# Antibody contacts on the aromatic face of a cold shock protein

The surface covered by the binder lay across the β-strands of a cold shock protein from Acholeplasmataceae, where exposed aromatic side chains were bordered by charged residues. The binder was an antibody Fv, examined as a ranked series of variants. All complexes were modelled, and the binding outcomes were predicted from them rather than measured.

Target sequence: MQDKKEQGTCRWFSKDKGYGFIISADGKDIFVHYSSIQTEVFGRKTLNENDKVEFTVKEGDRGAQAVDVVVVNE

Starting design: VH: QITLKESGPTLVKPTQTLTLTCTFSGFSLDNDLVLLSWIRQPPGKALEWLASIDYADYKRNNPSLKSRLTVTKDTSKNQVVLTMTNMDPVDTATYYCARKDFGVPDIDAFDIWGQGTLVTVSS VL: DIQMTQSPSSLSTSVGDRVTITCRASQDIRYFLAWYQQKPGKAPKLLIYAADKLESGVASRFSGSGSGTDFTFTISSLQPEDVATYFCQQSWQSPLTFGQGTKLEIK

This is the structural model for those sequences.
């Protein structure tokens, strides 16, 4: 069974805090922790505001989070 | 019901090490998207953020106190522990444990606080 | 560090009056601002987060507004139980910093 990949945009992310929020294509805010951002070329474990991202939603008892987050280039 | 309670010594001599424990209930610091922080308030003064630890064991210390502070969690006991070395009379304050819940979108504030414990540092 | 400056430091007014407290950040914090109420001998209580969002269970007479560096907290009609000290707090950048507080009293 394949995990559903979703697309969205980084609403904000703070390297200092180590977390932020992604806004999904359907307009929902989804929490992202720095540890869930995959290393890209150049070892980047962060997001910039307005980055386009792909991710999987991990549902929990008290909220959802984005995991396997990758910044995508057109 | 969600609760936080601070415990530890109320009187410490200068140069001693302070150890405070925050015991919590009603959530999991491993399974819930939460963060706990230590925040202090000297008498008559503003609140000062000290340190935090989150569900993924990510830790931050106030840079002005960085080398003096250690924060750890023991999720089997539902506890977070703050250790602060080389106490001085200026560190006299009420020490609070507070929770941030990442599950509420855009919330970046402390929604649940403990009652606080006054720690007096005197020679 | 981001400095948070509140005004006024104290305020005395009458039940039913509109209360306005301001908070200014030393640099742009977008909307990452919270307001807390603290009664004597008690821990702070969260009232407003994200500058203008009301915390669950908090009375609707409390509100917040602003973005960037200038923020306002309002009590639309002061009630006797609102006697307390009010603090703003920025959460954009570590170290997290608080305003010095505004002590609110009833005449």
């Amino acid at each position: 069974m394949q995990d559903k990949k979703e697309q969205g945009t980084c609403r904000w992310f703070s390297k200092d805090k180590g977390y932020g929020f992604i806004i999904s294509a359907d307009g929902k805010d989804i929490f992202v922790h720095y540890s869930s951002i995959q290393t890209e070329v150049f070892g980047r474990k962060t997001l910039n505001e307005n980055d386009k991202v792909e991710f999987t939603v991990k549902e929990g008892d008290r909220g959802a989070q984005a995991v396997d987050v990758v910044v995508v280039n057109e | 019901q969600i609760t936080l309670k601070e415990s530890g010594p109320t009187l410490v001599k200068p140069t001693q090490t302070l150890t405070l424990t925050c015991t919590f209930s009603g959530f999991s610091l491993d399974n819930d998207l939460v963060l706990l922080s230590w925040i202090r308030q000297p008498p008559g003064k503003a609140l000062e953020w000290l340190a935090s630890i989150d569900y993924a064991d990510y830790k931050r210390n106030n840079p002005s106190l960085k080398s003096r502070l250690t924060v750890t969690k023991d999720t089997s006991k539902n506890q977070v522990v703050l250790t602060m070395t080389n106490m001085d009379p200026v560190d006299t304050a009420t020490y609070y444990c507070a929770r941030k819940d990442f599950g509420v979108p855009d919330i970046d504030a402390f929604d649940i606080w403990g009652q606080g414990t006054l720690v007096t540092v005197s020679s | 560090d981001i400095q948070m400056t509140q005004s006024p430091s104290s305020l005395s007014t009458s039940v039913g009056d509109r209360v306005t407290i301001t908070c200014r950040a030393s640099q742009d914090i977008r909307y990452f601002l919270a307001w807390y109420q603290q009664k004597p001998g008690k821990a702070p209580k969260l009232l407003i987060y994200a500058a203008d969002k009301l915390e669950s269970g908090v009375a609707s007479r409390f509100s917040g507004s602003g973005s960037g560096t200038d923020f306002t907290f309002t009590i639309s009609s002061l009630q006797p139980e609102d006697v307390a000290t009010y603090f703003c707090q920025q959460s954009w950048q570590s170290p997290l910093t608080f305003g010095q507080g505004t002590k609110l009293e009833i005449k």

Numbering is sequential along each chain and follows no antibody scheme. Binder residues carry the label VH or VL, and unlabelled residues belong to the target.

## The aromatic face and its charged border

Trial 1 combined VH p.Asp108Ile with VL p.Phe32Asp. In the starting design, the aspartate formed a salt bridge with Lys17 and a hydrogen bond with Tyr19, while the phenylalanine rested against Trp12. Predicted binding was greatly reduced. The variant could not be placed reliably, perhaps because it gave up both a charge pair and an aromatic contact.

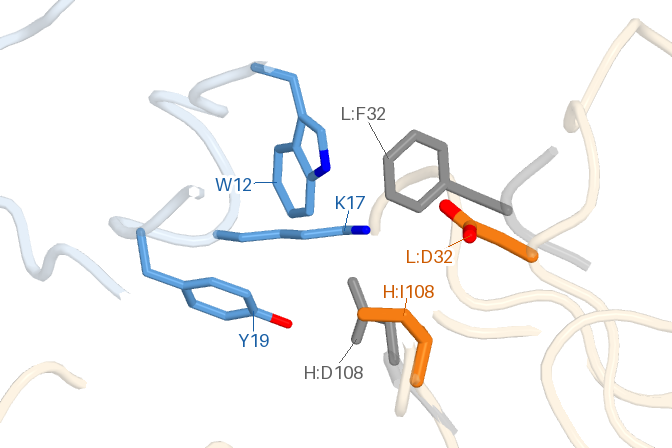
VH p.Asp108Ile and VL p.Phe32Asp, with old side chains in gray, new ones in orange, and target Trp12, Lys17 and Tyr19 in blue. Dashes in these pictures mark polar contacts in a single prediction; only those that persist from model to model count as bonds in the text.

In trial 2, VH p.Tyr58Arg replaced a ring lying against Lys17, Gly18 and Tyr34, and VH p.Phe102Leu replaced one against Tyr19 and Phe31. The modelled interaction became much weaker. No dependable complex emerged, suggesting that at least one ring helped seat the antibody.

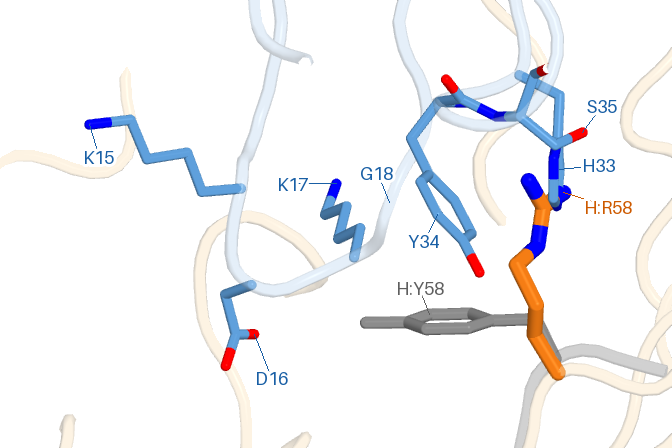
VH p.Tyr58Arg, overlaid on the earlier pose near Lys17, Gly18 and Tyr34.

Trial 3 introduced VH p.Asp106Val and VL p.Arg30Tyr. The aspartate had paired with Arg11 and hydrogen-bonded to Trp12, close to the similarly charged Asp29; the arginine had paired with Glu49. The predicted effect was negative. The new contacts were uncertain, but neither neutral replacement could preserve a salt bridge.

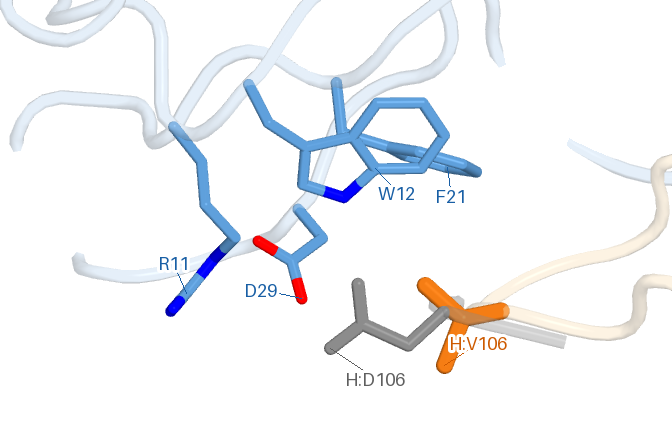
VH p.Asp106Val beside Arg11, Trp12, Phe21 and Asp29.

## The Asp16–Lys17 loop and its neighbours

Trial 4 made VH p.Arg60Leu and VL p.Ser94Thr, at positions that both hydrogen-bonded to Asp16. Predicted binding was improved, and both mutations were carried forward. The leucine lay against Lys17, while the threonine kept the serine's bonds and added packing against Asp16. Closer nonpolar contact with this loop probably helped, although neither mutation was tested alone.

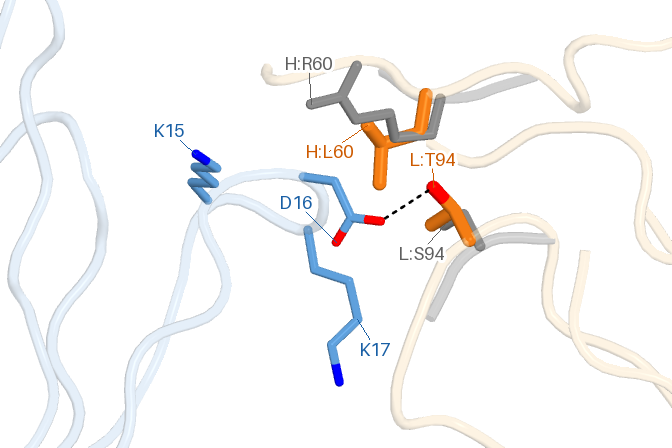
VH p.Arg60Leu and VL p.Ser94Thr beside Lys15, Asp16 and Lys17.

Trial 5 paired VH p.Tyr58Asp with VL p.Phe32Trp. The tyrosine had touched Lys17, Gly18 and Tyr34 and bonded to the Asp16 backbone; the phenylalanine had touched Trp12. Relative to the best design so far, predicted binding was reduced. The tryptophan still met Trp12, but the aspartate engaged His33 and Tyr34, so lost coverage of the loop was a plausible cause.

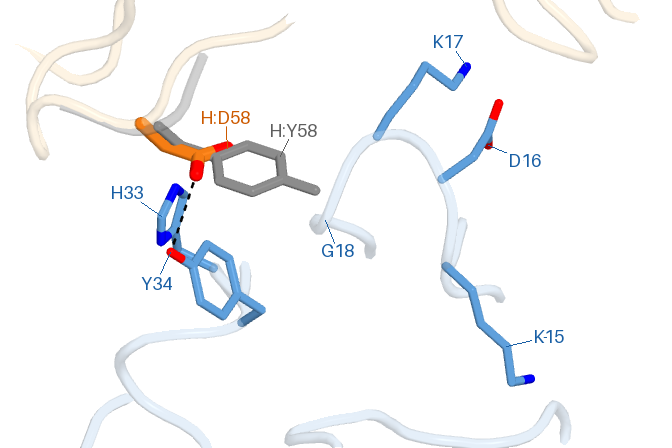
VH p.Tyr58Asp with Asp16, Lys17, Gly18, His33 and Tyr34.

In trial 6, VH p.Leu60Tyr and VH p.Pro105Ala altered residues resting against Lys17 and Asp29, respectively. The predicted effect was strongly negative. With no trustworthy pose to inspect, crowding by the tyrosine or a changed CDR-H3 shape remained conjecture.

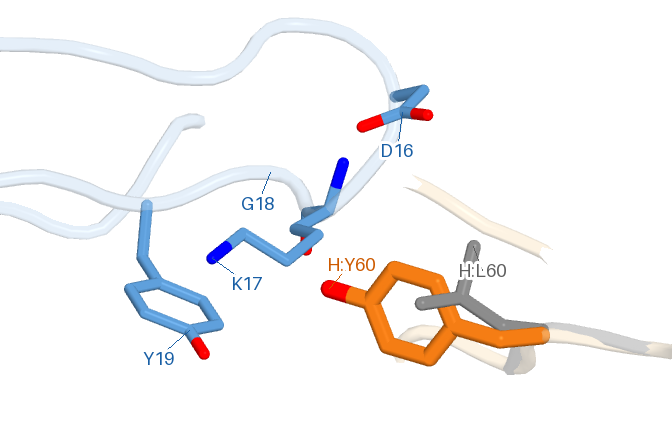
VH p.Leu60Tyr, overlaid on the earlier pose near Asp16, Lys17 and Tyr19.

Trial 7 tested VH p.Asp54Tyr, at a hydrogen bond to His33, with VH p.Asp106Glu, at the Arg11 salt bridge. The modelled interaction weakened. Both links survived, and the tyrosine also reached Tyr19 and the Lys17 backbone. However, VH Asp108 lost its packing against Tyr19, and VH Lys100 approached the positive Lys17, suggesting that the larger side chains disturbed their neighbours.

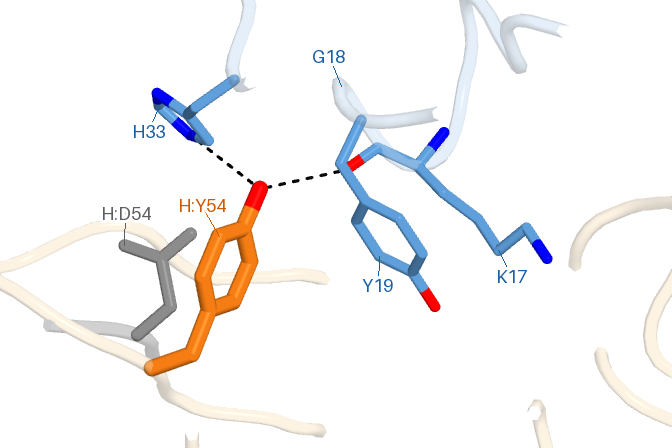
VH p.Asp54Tyr among Lys17, Gly18, Tyr19 and His33.

## The Phe21 patch and the Arg62 loop

Trial 8 combined VH p.Pro105Gly and VH p.Ile107His. The proline had leaned on Asp29, whereas the isoleucine had no consistent target partner. The predicted effect was positive, making this the best design so far. Both new residues only grazed the target, but VH Asp106 settled against Trp12 and Phe21, and VL Tyr31 gained a hydrogen bond to Trp12. The benefit may therefore have come indirectly, through a better-seated CDR-H3.

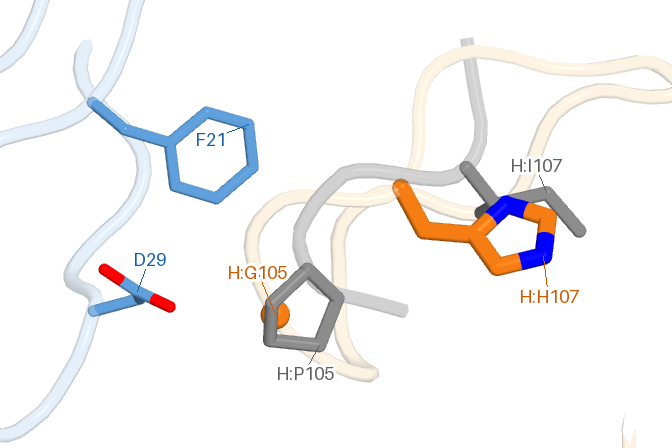
VH p.Pro105Gly and VH p.Ile107His near Phe21 and Asp29.

In trial 9, VH p.Asp32Glu lengthened a side chain touching Arg62, and VH p.Leu60Gln replaced the leucine against Lys17. Predicted binding fell sharply. The glutamate formed a salt bridge with Arg62, and the glutamine bonded to the Asp16 backbone. Losing the leucine's packing may have mattered, but the contacts did not explain so large a decline.

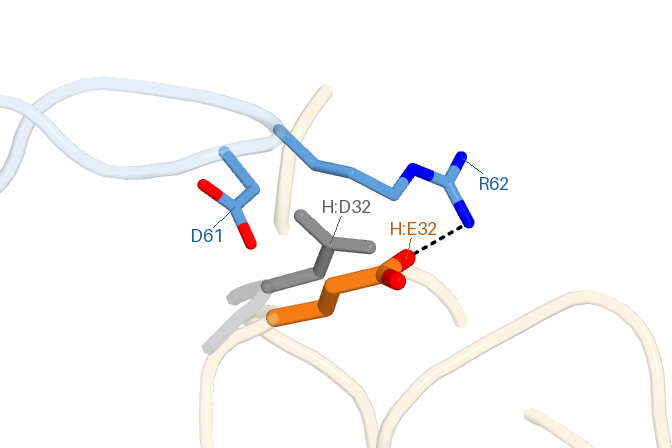
VH p.Asp32Glu beside Asp61 and Arg62.

Trial 10 introduced VH p.Gly103Gln and VH p.His107Met. The glycine had brushed Arg62 and Gly63, and the histidine had brushed Phe21. A weaker modelled interaction resulted. The glutamine bonded to the Arg62 backbone, but the methionine found no lasting partner and VH Asp106 left Phe21, again pointing to the importance of loop shape.

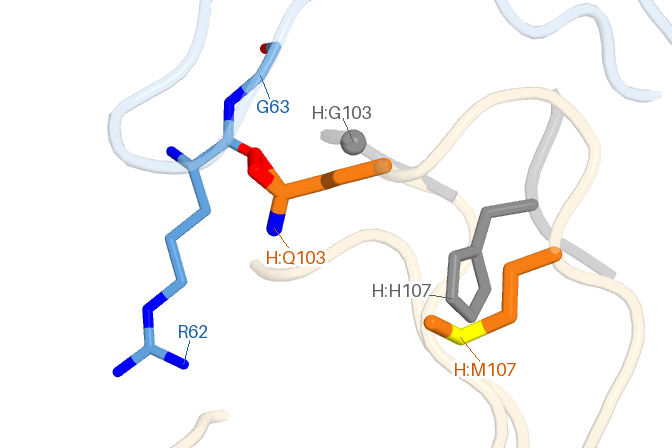
VH p.Gly103Gln and VH p.His107Met, shown with Arg62 and Gly63.

Trial 11 made VH p.Tyr58Leu and VH p.Asp106Ile. The tyrosine had covered Lys17, Gly18 and Tyr34, while the aspartate had engaged Arg11, Trp12, Phe21 and Asp29. The predicted effect was large and negative. The leucine missed Lys17, the isoleucine retained only Asp29, and VL Tyr31 lost its bond to Trp12. Any relief of repulsion from Asp29 apparently failed to offset these losses.

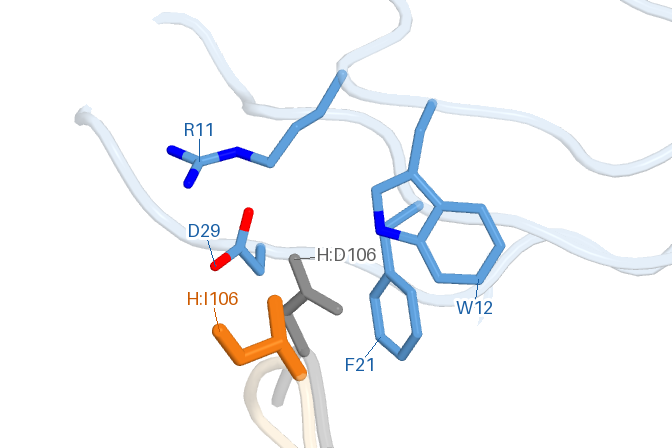
VH p.Asp106Ile with Arg11, Trp12, Phe21 and Asp29.

In trial 12, VH p.Asp32Pro changed a contact with Arg62, and VL p.Tyr31His changed a hydrogen-bond partner of Trp12. Predicted binding was severely reduced. The antibody's placement was unresolved; proline might have distorted CDR-H1, but the histidine could also have contributed.

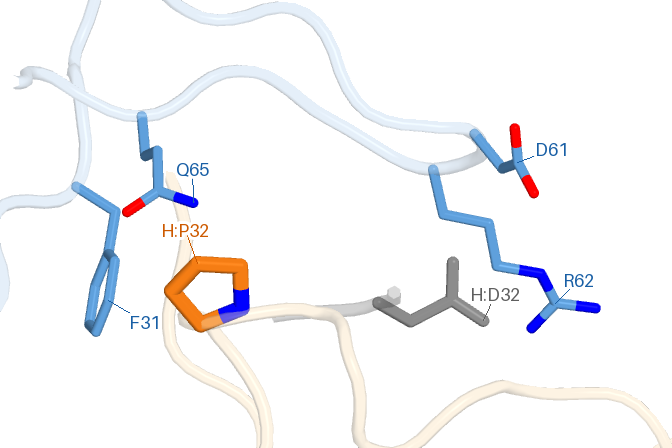
VH p.Asp32Pro, overlaid on the earlier pose near Phe31, Arg62 and Gln65.

## The strand bearing Phe31 and His33

Trial 13 paired VH p.Tyr55Ile with VL p.Phe32Met. The tyrosine had lain against Phe31 and His33 and hydrogen-bonded to Gln65, while the phenylalanine had met Trp12. The modelled interaction grew weaker. The methionine kept Trp12, but the isoleucine made no persistent contact, VH Ala56 left His33, and VH Asp106 left Trp12. A short, branched side chain probably could not span the tyrosine's site.

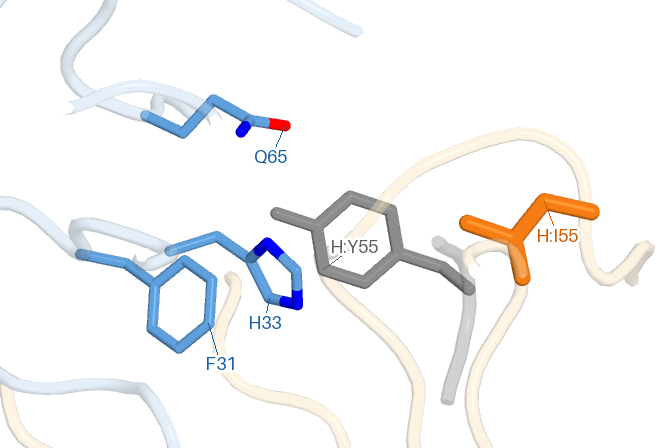
VH p.Tyr55Ile near Phe31, His33 and Gln65.

Trial 14 altered the same tyrosine through VH p.Tyr55Trp, alongside VL p.Gln93Arg at a marginal contact with Asp16. Predicted binding was reduced. The arginine remained peripheral, and the tryptophan kept Phe31 and His33, but the Gln65 bond and the contact of VH Ala56 with His33 disappeared. An aromatic ring alone seemed insufficient here.

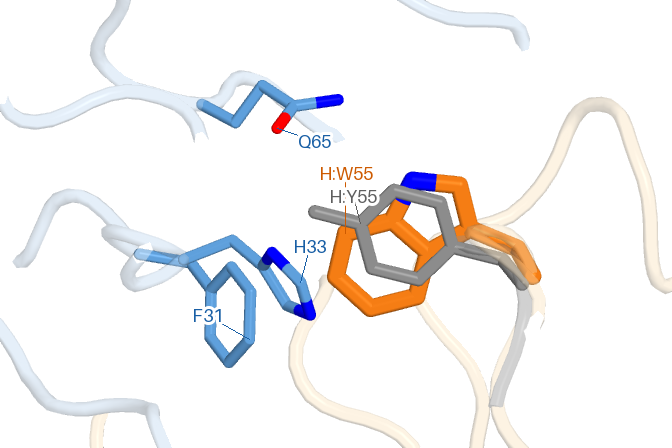
VH p.Tyr55Trp with Phe31, His33 and Gln65.

Trial 15 tested VH p.Ala56Asp, where alanine abutted His33, and VL p.Arg30Lys, where arginine paired with Glu49. A strongly negative predicted effect followed, with no reliable arrangement of the complex. Burying a charge in the alanine's place may have been costly, or lysine may have reached Glu49 less readily.

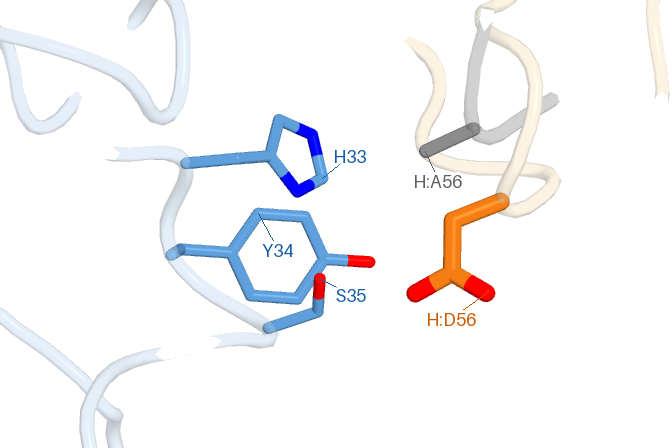
VH p.Ala56Asp beside His33, Tyr34 and Ser35.

## The charges around Lys17 and Arg62

Trial 16 combined VH p.Arg99Met with VL p.Ser91Asp. The arginine had sat near the likewise positive Arg62, and the serine's backbone had hydrogen-bonded to Lys17. The modelled interaction became stronger, and both mutations were kept. The methionine had no regular target contact, while the aspartate retained the backbone bond and added a salt bridge to Lys17. Better charge matching plausibly outweighed the closer approach of VH Lys100 to Lys17 and the loss of some contacts, including bonds from VH Gly26 to Arg62 and VL Tyr31 to Trp12.

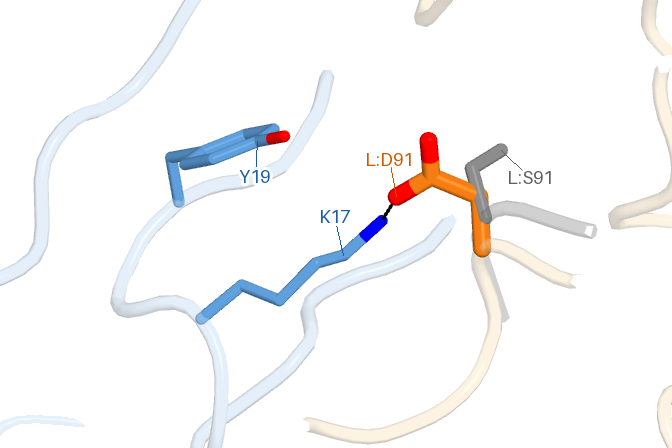
VL p.Ser91Asp beside Lys17 and Tyr19.

## The interface as a whole

The trial 16 design was the best overall, with predicted binding greatly improved over the start and a confidently modelled interface. It carried VH p.Arg60Leu, p.Arg99Met, p.Pro105Gly and p.Ile107His, together with VL p.Ser91Asp and p.Ser94Thr.

Final design: VH: QITLKESGPTLVKPTQTLTLTCTFSGFSLDNDLVLLSWIRQPPGKALEWLASIDYADYKLNNPSLKSRLTVTKDTSKNQVVLTMTNMDPVDTATYYCAMKDFGVGDHDAFDIWGQGTLVTVSS VL: DIQMTQSPSSLSTSVGDRVTITCRASQDIRYFLAWYQQKPGKAPKLLIYAADKLESGVASRFSGSGSGTDFTFTISSLQPEDVATYFCQQDWQTPLTFGQGTKLEIK

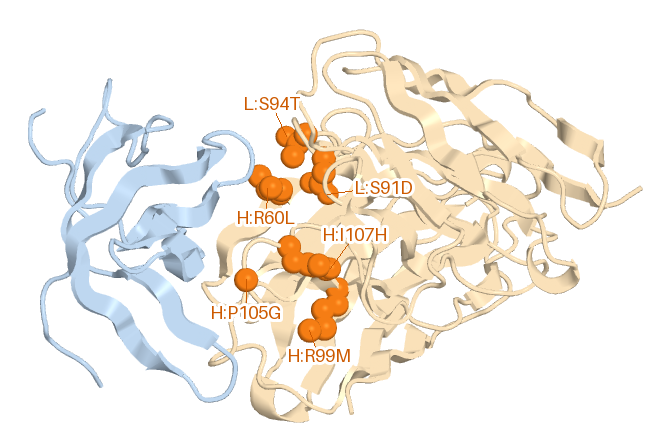
The final complex, with the target in pale blue, the binder in pale orange and side chains differing from the start as orange spheres.

Because mutations came in pairs, preferences at single positions remained inferences. The predictions favoured aromatic residues against the target's rings: VH Tyr55 at Phe31 and His33, with its bond to Gln65; VH Tyr58 at Tyr34; VH Phe102 at Tyr19, Phe21 and Phe31; and VL Phe32 at Trp12. Around these, they favoured opposite charges, with VH Asp106 at Arg11, VH Asp108 and VL Asp91 at Lys17, VH Asp32 at Arg62, and VL Arg30 at Glu49. VH Leu60 and VL Thr94 suited the Asp16–Lys17 loop, while VH Gly105 with VH His107 appeared to help position CDR-H3.

The predictions disfavoured variants that replaced those aromatics, removed salt bridges, or enlarged VH Asp54 or VH Ala56, and they suggested avoiding positive charge beside Arg62.